Scientist: The target is an RCK N-terminal domain-containing protein from Acidithiobacillaceae.

Target sequence: MPLKDHYIIVGDTPLARNSYRQLKDRGQVVRVILLRQPDDTYFQAEDVIIGDASDTDVLNQVQANVAAAVLALRADDSENAFIILATRELQGSAKTVAAVNDSKNLKRVQRVQPDMIIAPQVIGGEVLAMALNGEELSSDAILKMFQGNNQR

Starting minibinder: FGPPPPGALASPAARAAFSRIQIRVYREKFRKPAEERGLSRAENERRLDEALEAVDREFRRALRRMQ

A model of the two together, with the target as the first chain:
């Protein structure tokens, strides 16, 4: 079964689990790369690949070069950066998304040039402050919060 | 060493060249083998910083040779 325009999630964080469910609920094809077999059945077994996504051989097993996106959503921000670098090594068309869990790492992760960055604590704080200050929460303002080294 | 100077990455073509050097240096010098999965977050941060510094050195050398 050739994969194309599918989504690849790396990690077993709450963000990775929620992203998996949301994409699956929208009818998307999703594969999940984990370092070890999960203890529960949250991920459908056929969607799970065991391996290190910083290894391009593992990324090739899920055809990352033709994926719609690779989402590096592990708890270790530097590991997410290495996963982005491995994905870019394939020179495919996939969009790259990196989580930043600790704001001190934002600039480090930006330097590996992901297409999008999701920094949940930073975004949450920004949205809360805007709401408390009576600022408008437009779709454009929210989308800009996810920009990494995207097109300018 | 540090990040590239301001303006060095102003165009998409310059960013693409920097990205190619970044990928090459990472592959040759810093690709993480499987046995390194147990590194602490601080150790992974240092390893990433080393990779970025090596990229900066190689990019600056490449710029000088192209000029």
């Amino acid at each position: 079964m050739p994969l194309k325009d599918h989504y690849i999630i790396v990690g077993d964080t709450p963000l990775a689990r929620n992203s998996y469910r949301q994409l699956k609920d929208r009818g998307q094809v999703v594969r999940v790369i984990l370092l070890r077999q999960p203890d529960d059945t949250y991920f459908q077994a056929e969607d799970v690949i065991i391996g290190d996504a910083s290894d391009t051989d593992v990324l090739n097993q899920v055809q990352a070069n033709v994926a719609a996106a690779v989402l590096a959503l592990r708890a270790d921000d530097s590991e997410n950066a290495f996963i982005i670098l491995a994905t870019r090594e394939l020179q495919g068309s996939a969009k790259t998304v990196a989580a930043v869990n600790d704001s001190k790492n934002l600039k480090r992760v930006q330097r590996v040039q992901p297409d999008m960055i999701i920094a949940p604590q930073v975004i949450g704080g920004e949205v809360l402050a805007m709401a408390l200050n009576g600022e408008e929460l437009s779709s454009d303002a929210i989308l800009k919060m996810f920009q990494g080294n995207n097109q300018r | 060493f540090g990040p590239p100077p301001p303006g060095a990455l102003a165009s998409p073509a310059a960013r693409a060249a920097f990205s190619r050097i970044q990928i090459r240096v990472y592959r040759e010098k810093f690709r993480k083998p499987a046995e390194e999965r147990g590194l602490s977050r601080a150790e992974n941060e240092r390893r990433l910083d080393e990779a970025l510094e090596a990229v900066d050195r190689e990019f600056r050398r490449a710029l000088r040779r192209m000029q």

Every structure and binding outcome here is computed rather than measured.

What do the binder substitutions N44S+L52V do to the strength of the complex?

Colleague: They are predicted to weaken it. In the starting design, binder N44 hydrogen-bonds to target D76, and binder L52 rests against target R111. Shorter side chains may not reach those partners, but the variant cannot be placed reliably enough to tell.

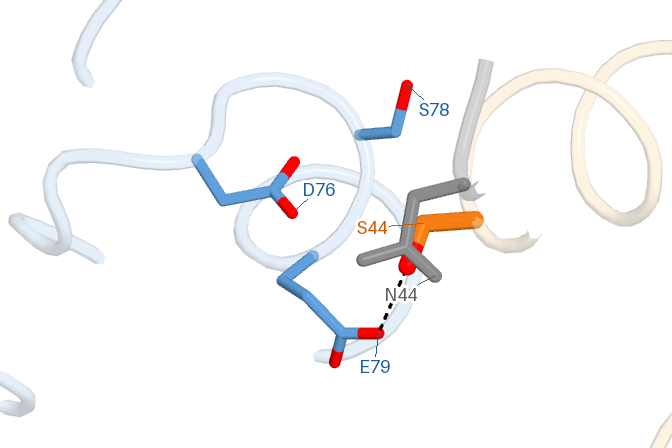
Binder N44S near target D76, S78 and E79, with the old side chain gray, the new one orange and target residues blue. Only one of the repeated predictions is pictured each time, with dashes for its possible hydrogen bonds; some don't hold up in repeat predictions, and the text doesn't count them.

Scientist: True or false: R27L+E45W would outperform the running best, still the starting design.

Colleague: False, it is expected to underperform. Neither new side chain can keep the old salt bridges, binder R27 to target E89 and binder E45 to target K104. That may explain the decline, though the variant's position is uncertain.

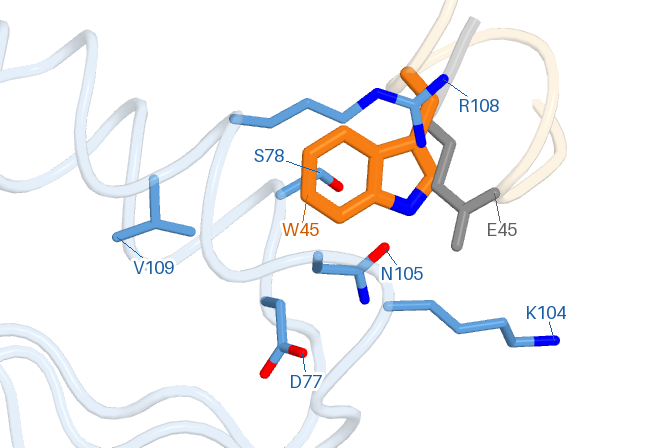
Binder E45W with target D77, S78, K104, N105, R108 and V109.

Scientist: Tell me whether Q22L+E45R leaves binding better or worse.

Colleague: Better, by prediction, so it becomes the running best. Binder L22 keeps contact with target L85 and trades a hydrogen bond to target R111's backbone for packing against V112, a nonpolar setting that suits leucine. Binder R45 gives up the target K104 salt bridge and lies against target R108 despite their like charges, while binder R27 loses its bridge. Added packing may outweigh these costs, but neither substitution is isolated.

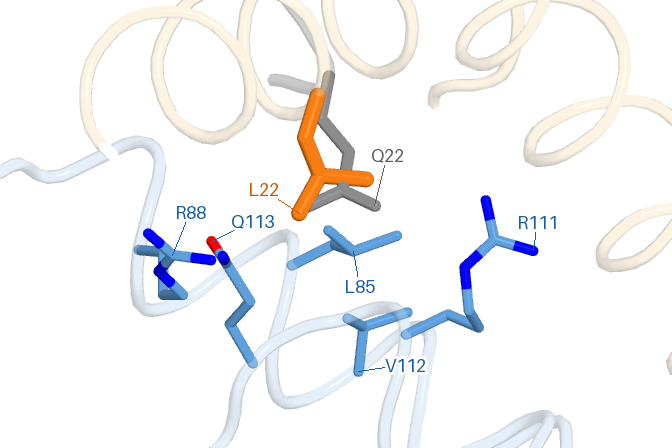
Binder Q22L among target L85, R88, R111, V112 and Q113.

Scientist: Evaluate R31A+L52A: better binder, worse binder, or equivalent?

Colleague: A far worse binder, as modelled. Alanine lacks the charge that pairs binder R31 with target E89, and the bulk that binder L52 sets against target R111. Either loss could matter, and no dependable bound arrangement emerges.

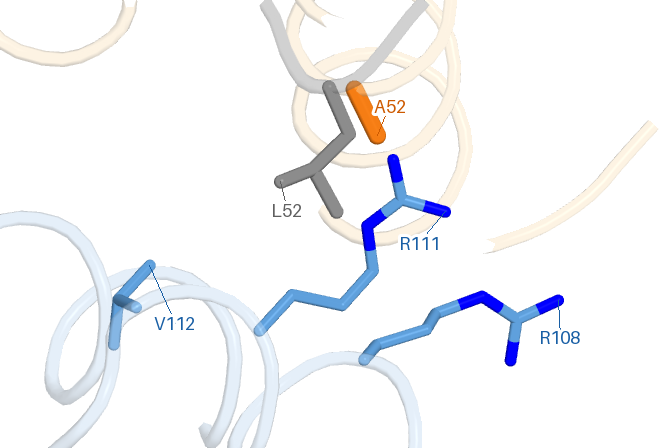
Binder L52A beside target R108, R111 and V112.

Scientist: What does R15E+S19P+R31K+D49E do to the complex?

Colleague: It greatly weakens predicted binding. Binder K31 and E49 preserve the salt bridges to target E89 and R108. However, binder E15 loses a faint contact with target Q113, and binder P19 loses the hydrogen bond to target R88. Proline may also strain the first helix, making it a plausible but unproven cause.

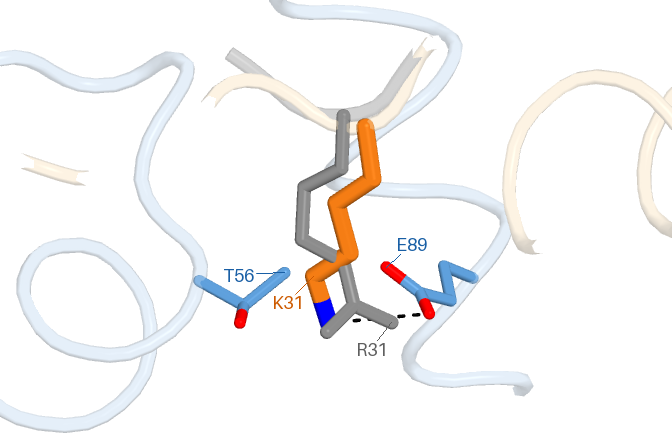
Binder R31K with target T56 and E89.

Scientist: True or false: R37Y+R47A would beat the running best.

Colleague: False, it is predicted to fall short. Binder loop residue R37 has no stable partner in the running best, whereas Y37 meets target L35 and D52. Binder position 47 still touches target F82 as alanine. Its smaller surface might matter, but the contacts offer no clear explanation.

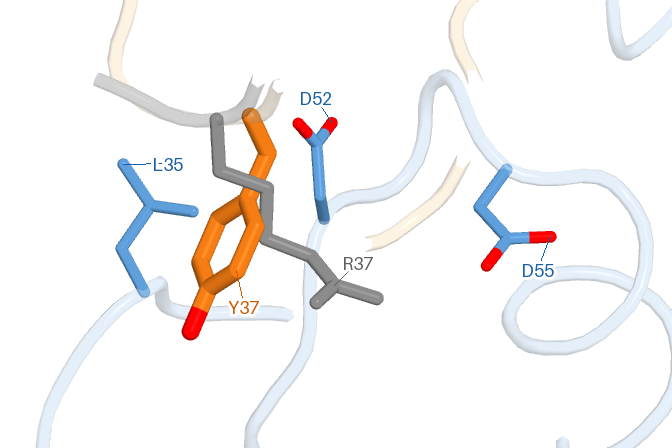
Binder R37Y near target L35, D52 and D55.

Scientist: Does S40E+R45M leave binding better or worse?

Colleague: Worse, in the prediction. Binder M45 removes the like-charge pairing with target R108 and packs against it and S78. But binder E40 loses serine's light contact with target D76, and hydrogen bonds vanish from binder N44 to target D76 and from binder Y26 to target S54's backbone. Repulsion between the new glutamate and D76 may contribute.

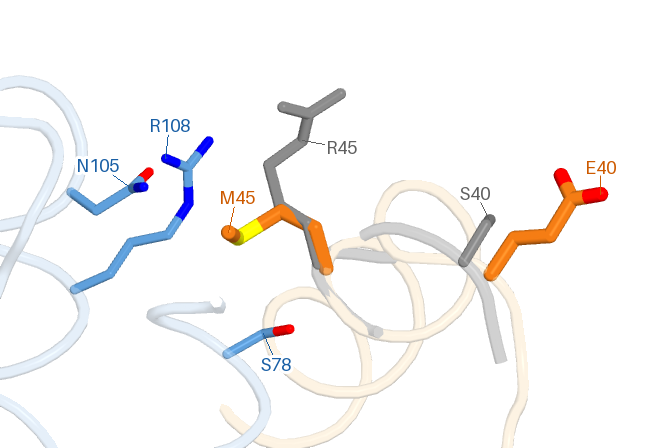
Binder R45M+S40E with target S78, N105 and R108.

Scientist: Evaluate S40N+A51L: better, worse, or equivalent?

Colleague: A far better predicted binder, and the new running best. Binder N40 only grazes target D76, as serine does. In the second helix, binder L51 just reaches target F82 and L85, where alanine has no lasting contact. Covering that nonpolar patch may help, though such light contacts hardly explain so large a gain, and binder Y26 loses its hydrogen bond to target S54.

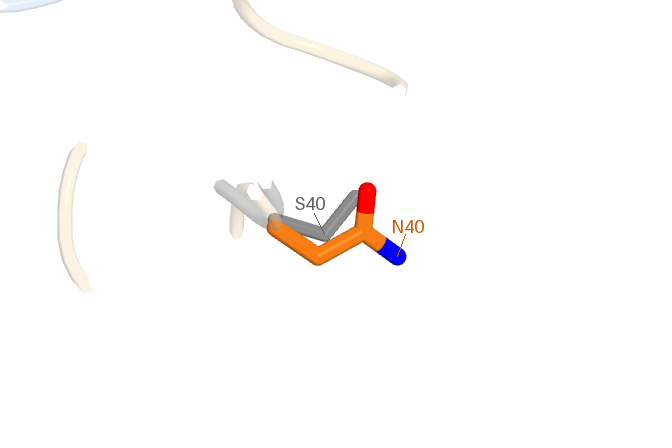
Binder S40N, with no target residue close enough to draw.

Scientist: What does G2N+A17L+N40S+R45K do to binding strength?

Colleague: It strengthens computed binding, and all four substitutions carry forward. Binder positions 2 and 17 stay off the interface, S40 brushes target D76, and binder K45 remains near target R108 without packing against it. Elsewhere, binder S19 gains a hydrogen bond to target Q113, and binder K32 gains a salt bridge to target D52 and a hydrogen bond to S54. These indirect gains may account for the improvement.

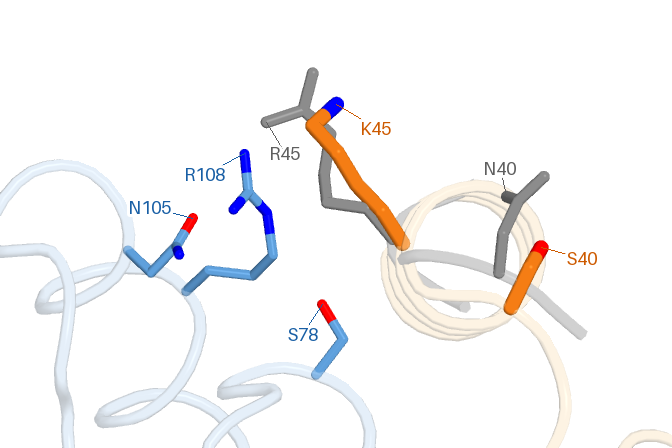
Binder R45K+N40S with target S78, N105 and R108.

Scientist: True or false: R31F+R41G would outperform this new running best.

Colleague: False, it is expected to do far worse. Binder F31 touches target T56 instead of bridging to E89. Binder R41 packs against target A75 and D76 and hydrogen-bonds to A75's backbone, whereas glycine only skims D76 and may loosen the second helix. A restored salt bridge from binder R27 to target E89 apparently cannot compensate.

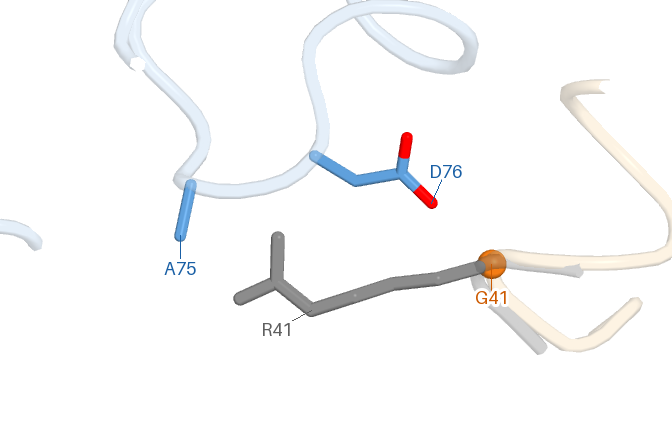
Binder R41G beside target A75 and D76.

Scientist: Tell me whether S19Q+G38W+R47I+L52W binds better or worse.

Colleague: Much worse, as predicted. Binder W52 adds contact with target V112 and a hydrogen bond to R108's backbone, and binder I47 keeps target F82. But binder Q19 loses the bond to target Q113, and binder W38 finds no steady partner. Binder I23 and Y26 also leave target E89, and binder K32 loses its salt bridge, so the added bulk may disturb the wider fit.

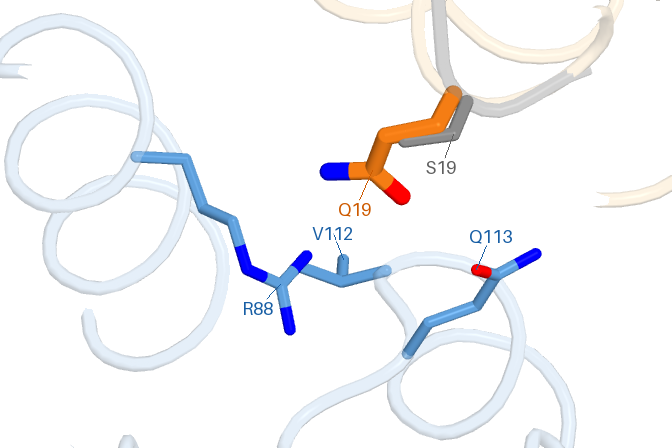
Binder S19Q near target R88, V112 and Q113.

Scientist: Is S40G+L51K a better, worse, or equivalent binder?

Colleague: Far worse, by prediction. Binder K51 lies against target L85, as leucine does in the running best, but a charge probably suits that nonpolar surface poorly. Binder G40 loses the slight contact with target D76, and binder K32 and R41 lose their hydrogen bonds, so a more flexible loop could also contribute.

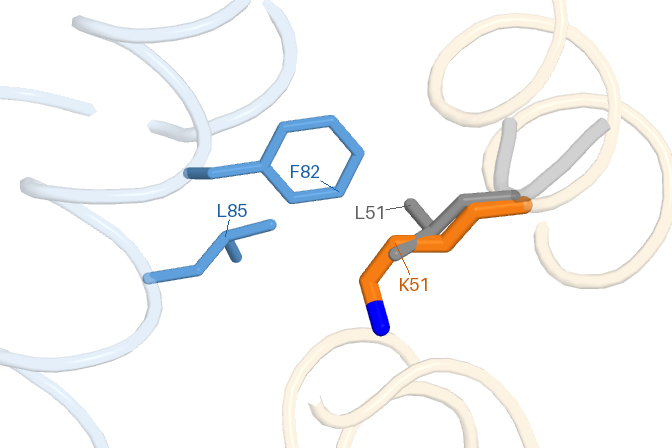
Binder L51K beside target F82 and L85.

Scientist: What does L22Q+R37Y+R41Y+N44T do to the strength of the complex?

Colleague: It sharply weakens the modelled complex, and the binder shifts. Binder Y41 leaves target A75 and D76 for D102, K104, N105 and R108, while binder T44 hydrogen-bonds to target N105 instead of D76. Binder Y37 loses target L35, and binder Q22 bonds to target R88 and R111's backbone. The new contacts seem a poor exchange for the hold around target D76.

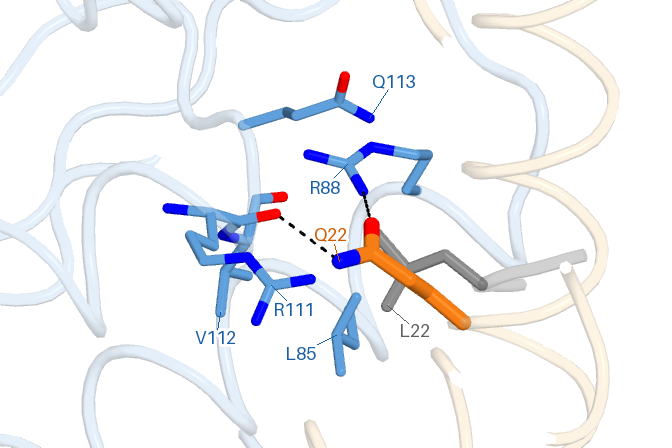
Binder L22Q with target L85, R88, R111, V112 and Q113.

Scientist: True or false: K32E+R41Q would improve on the running best.

Colleague: False, it is computed to underperform. Reversing the charge at binder position 32 removes its links to target D52 and S54, plausibly because D52 repels glutamate. Binder Q41 keeps target D76 but loses A75, and binder N44 no longer packs against target S78 and E79.

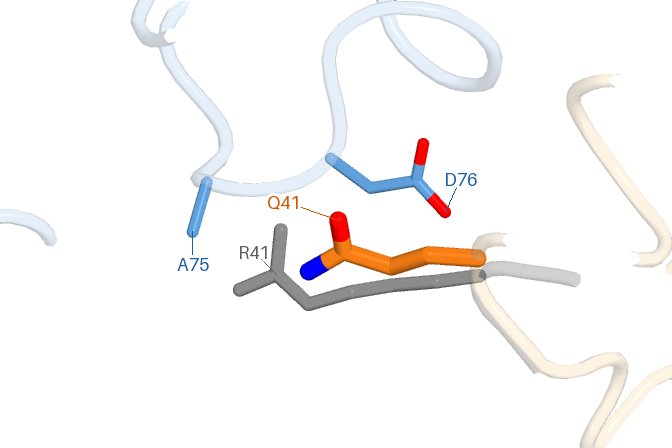
Binder R41Q near target A75 and D76.

Scientist: Does L22Q+R37L leave binding better or worse?

Colleague: Neither; predicted binding looks about equal, so the running best stays. Binder Q22 keeps target L85 and exchanges V112 packing for hydrogen bonds to target R88 and R111's backbone. Binder L37 loses target L35. Binder S19 and K32 lose polar contacts, while binder R31 and P33 gain target T56 and D55, respectively. These changes may cancel out.

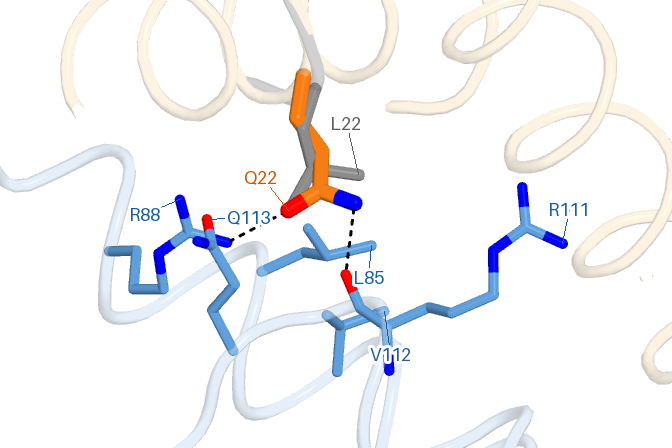
Binder L22Q amid target L85, R88, R111, V112 and Q113.

Scientist: Evaluate L22F+N44W: better, worse, or equivalent?

Colleague: A worse binder, as modelled. Binder F22 retains target L85 and V112. Binder W44 adds contact with target F82 but forfeits the hydrogen bond to D76, and binder K32 and R41 lose hydrogen bonds too. The larger rings may gain packing at the expense of polar fit.

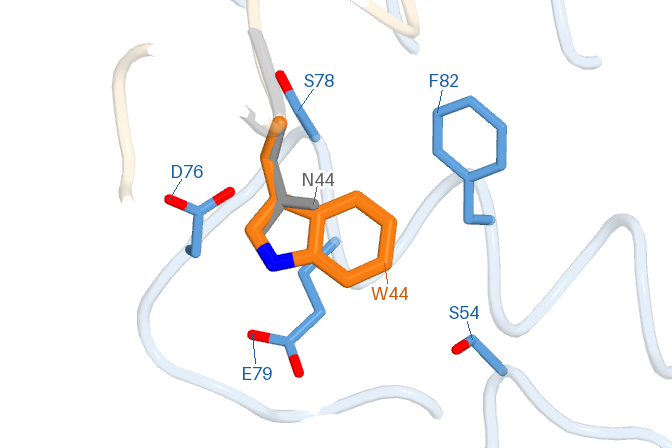
Binder N44W with target S54, D76, S78, E79 and F82.

Scientist: Which design is best overall?

Colleague: The one carrying G2N+A17L+Q22L+E45K+A51L relative to the start, with position 40 back to serine. It is predicted to bind far better than the starting design, with a confidently modelled interface.

Its sequence: FNPPPPGALASPAARALFSRILIRVYREKFRKPAEERGLSRAENKRRLDELLEAVDREFRRALRRMQ

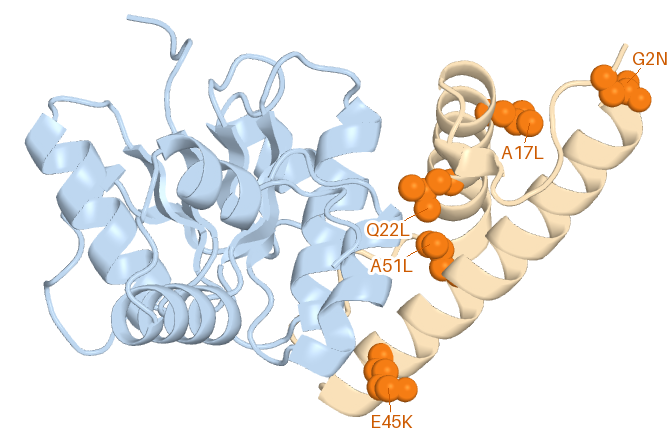
The final complex, with the target pale blue, the binder pale orange and side chains that differ from the start as orange spheres.

Scientist: What does this target want from a binder?

Colleague: The predictions favor nonpolar and aromatic side chains over target F82, L85 and V112, supplied by binder L22, Y26, L48 and L51, with binder L52 against target R111. Glutamine also appears workable at binder position 22.

Around that core, they favor matched polar partners. Positive binder R31 and K32 meet target E89 and D52, while negative binder D49 and D56 meet target R108 and R111. Binder S19 hydrogen-bonds to target R88 and Q113, and binder R41 and N44 hold the target loop at A75 and D76.

Because the substitutions come in groups, individual preferences remain inferences. Still, the predictions disfavor designs that shrink binder L52, charge position 51, reverse K32's charge, put proline at 19, or replace R41 or N44. They also argue against adding large rings for extra contact at the cost of existing hydrogen bonds and salt bridges.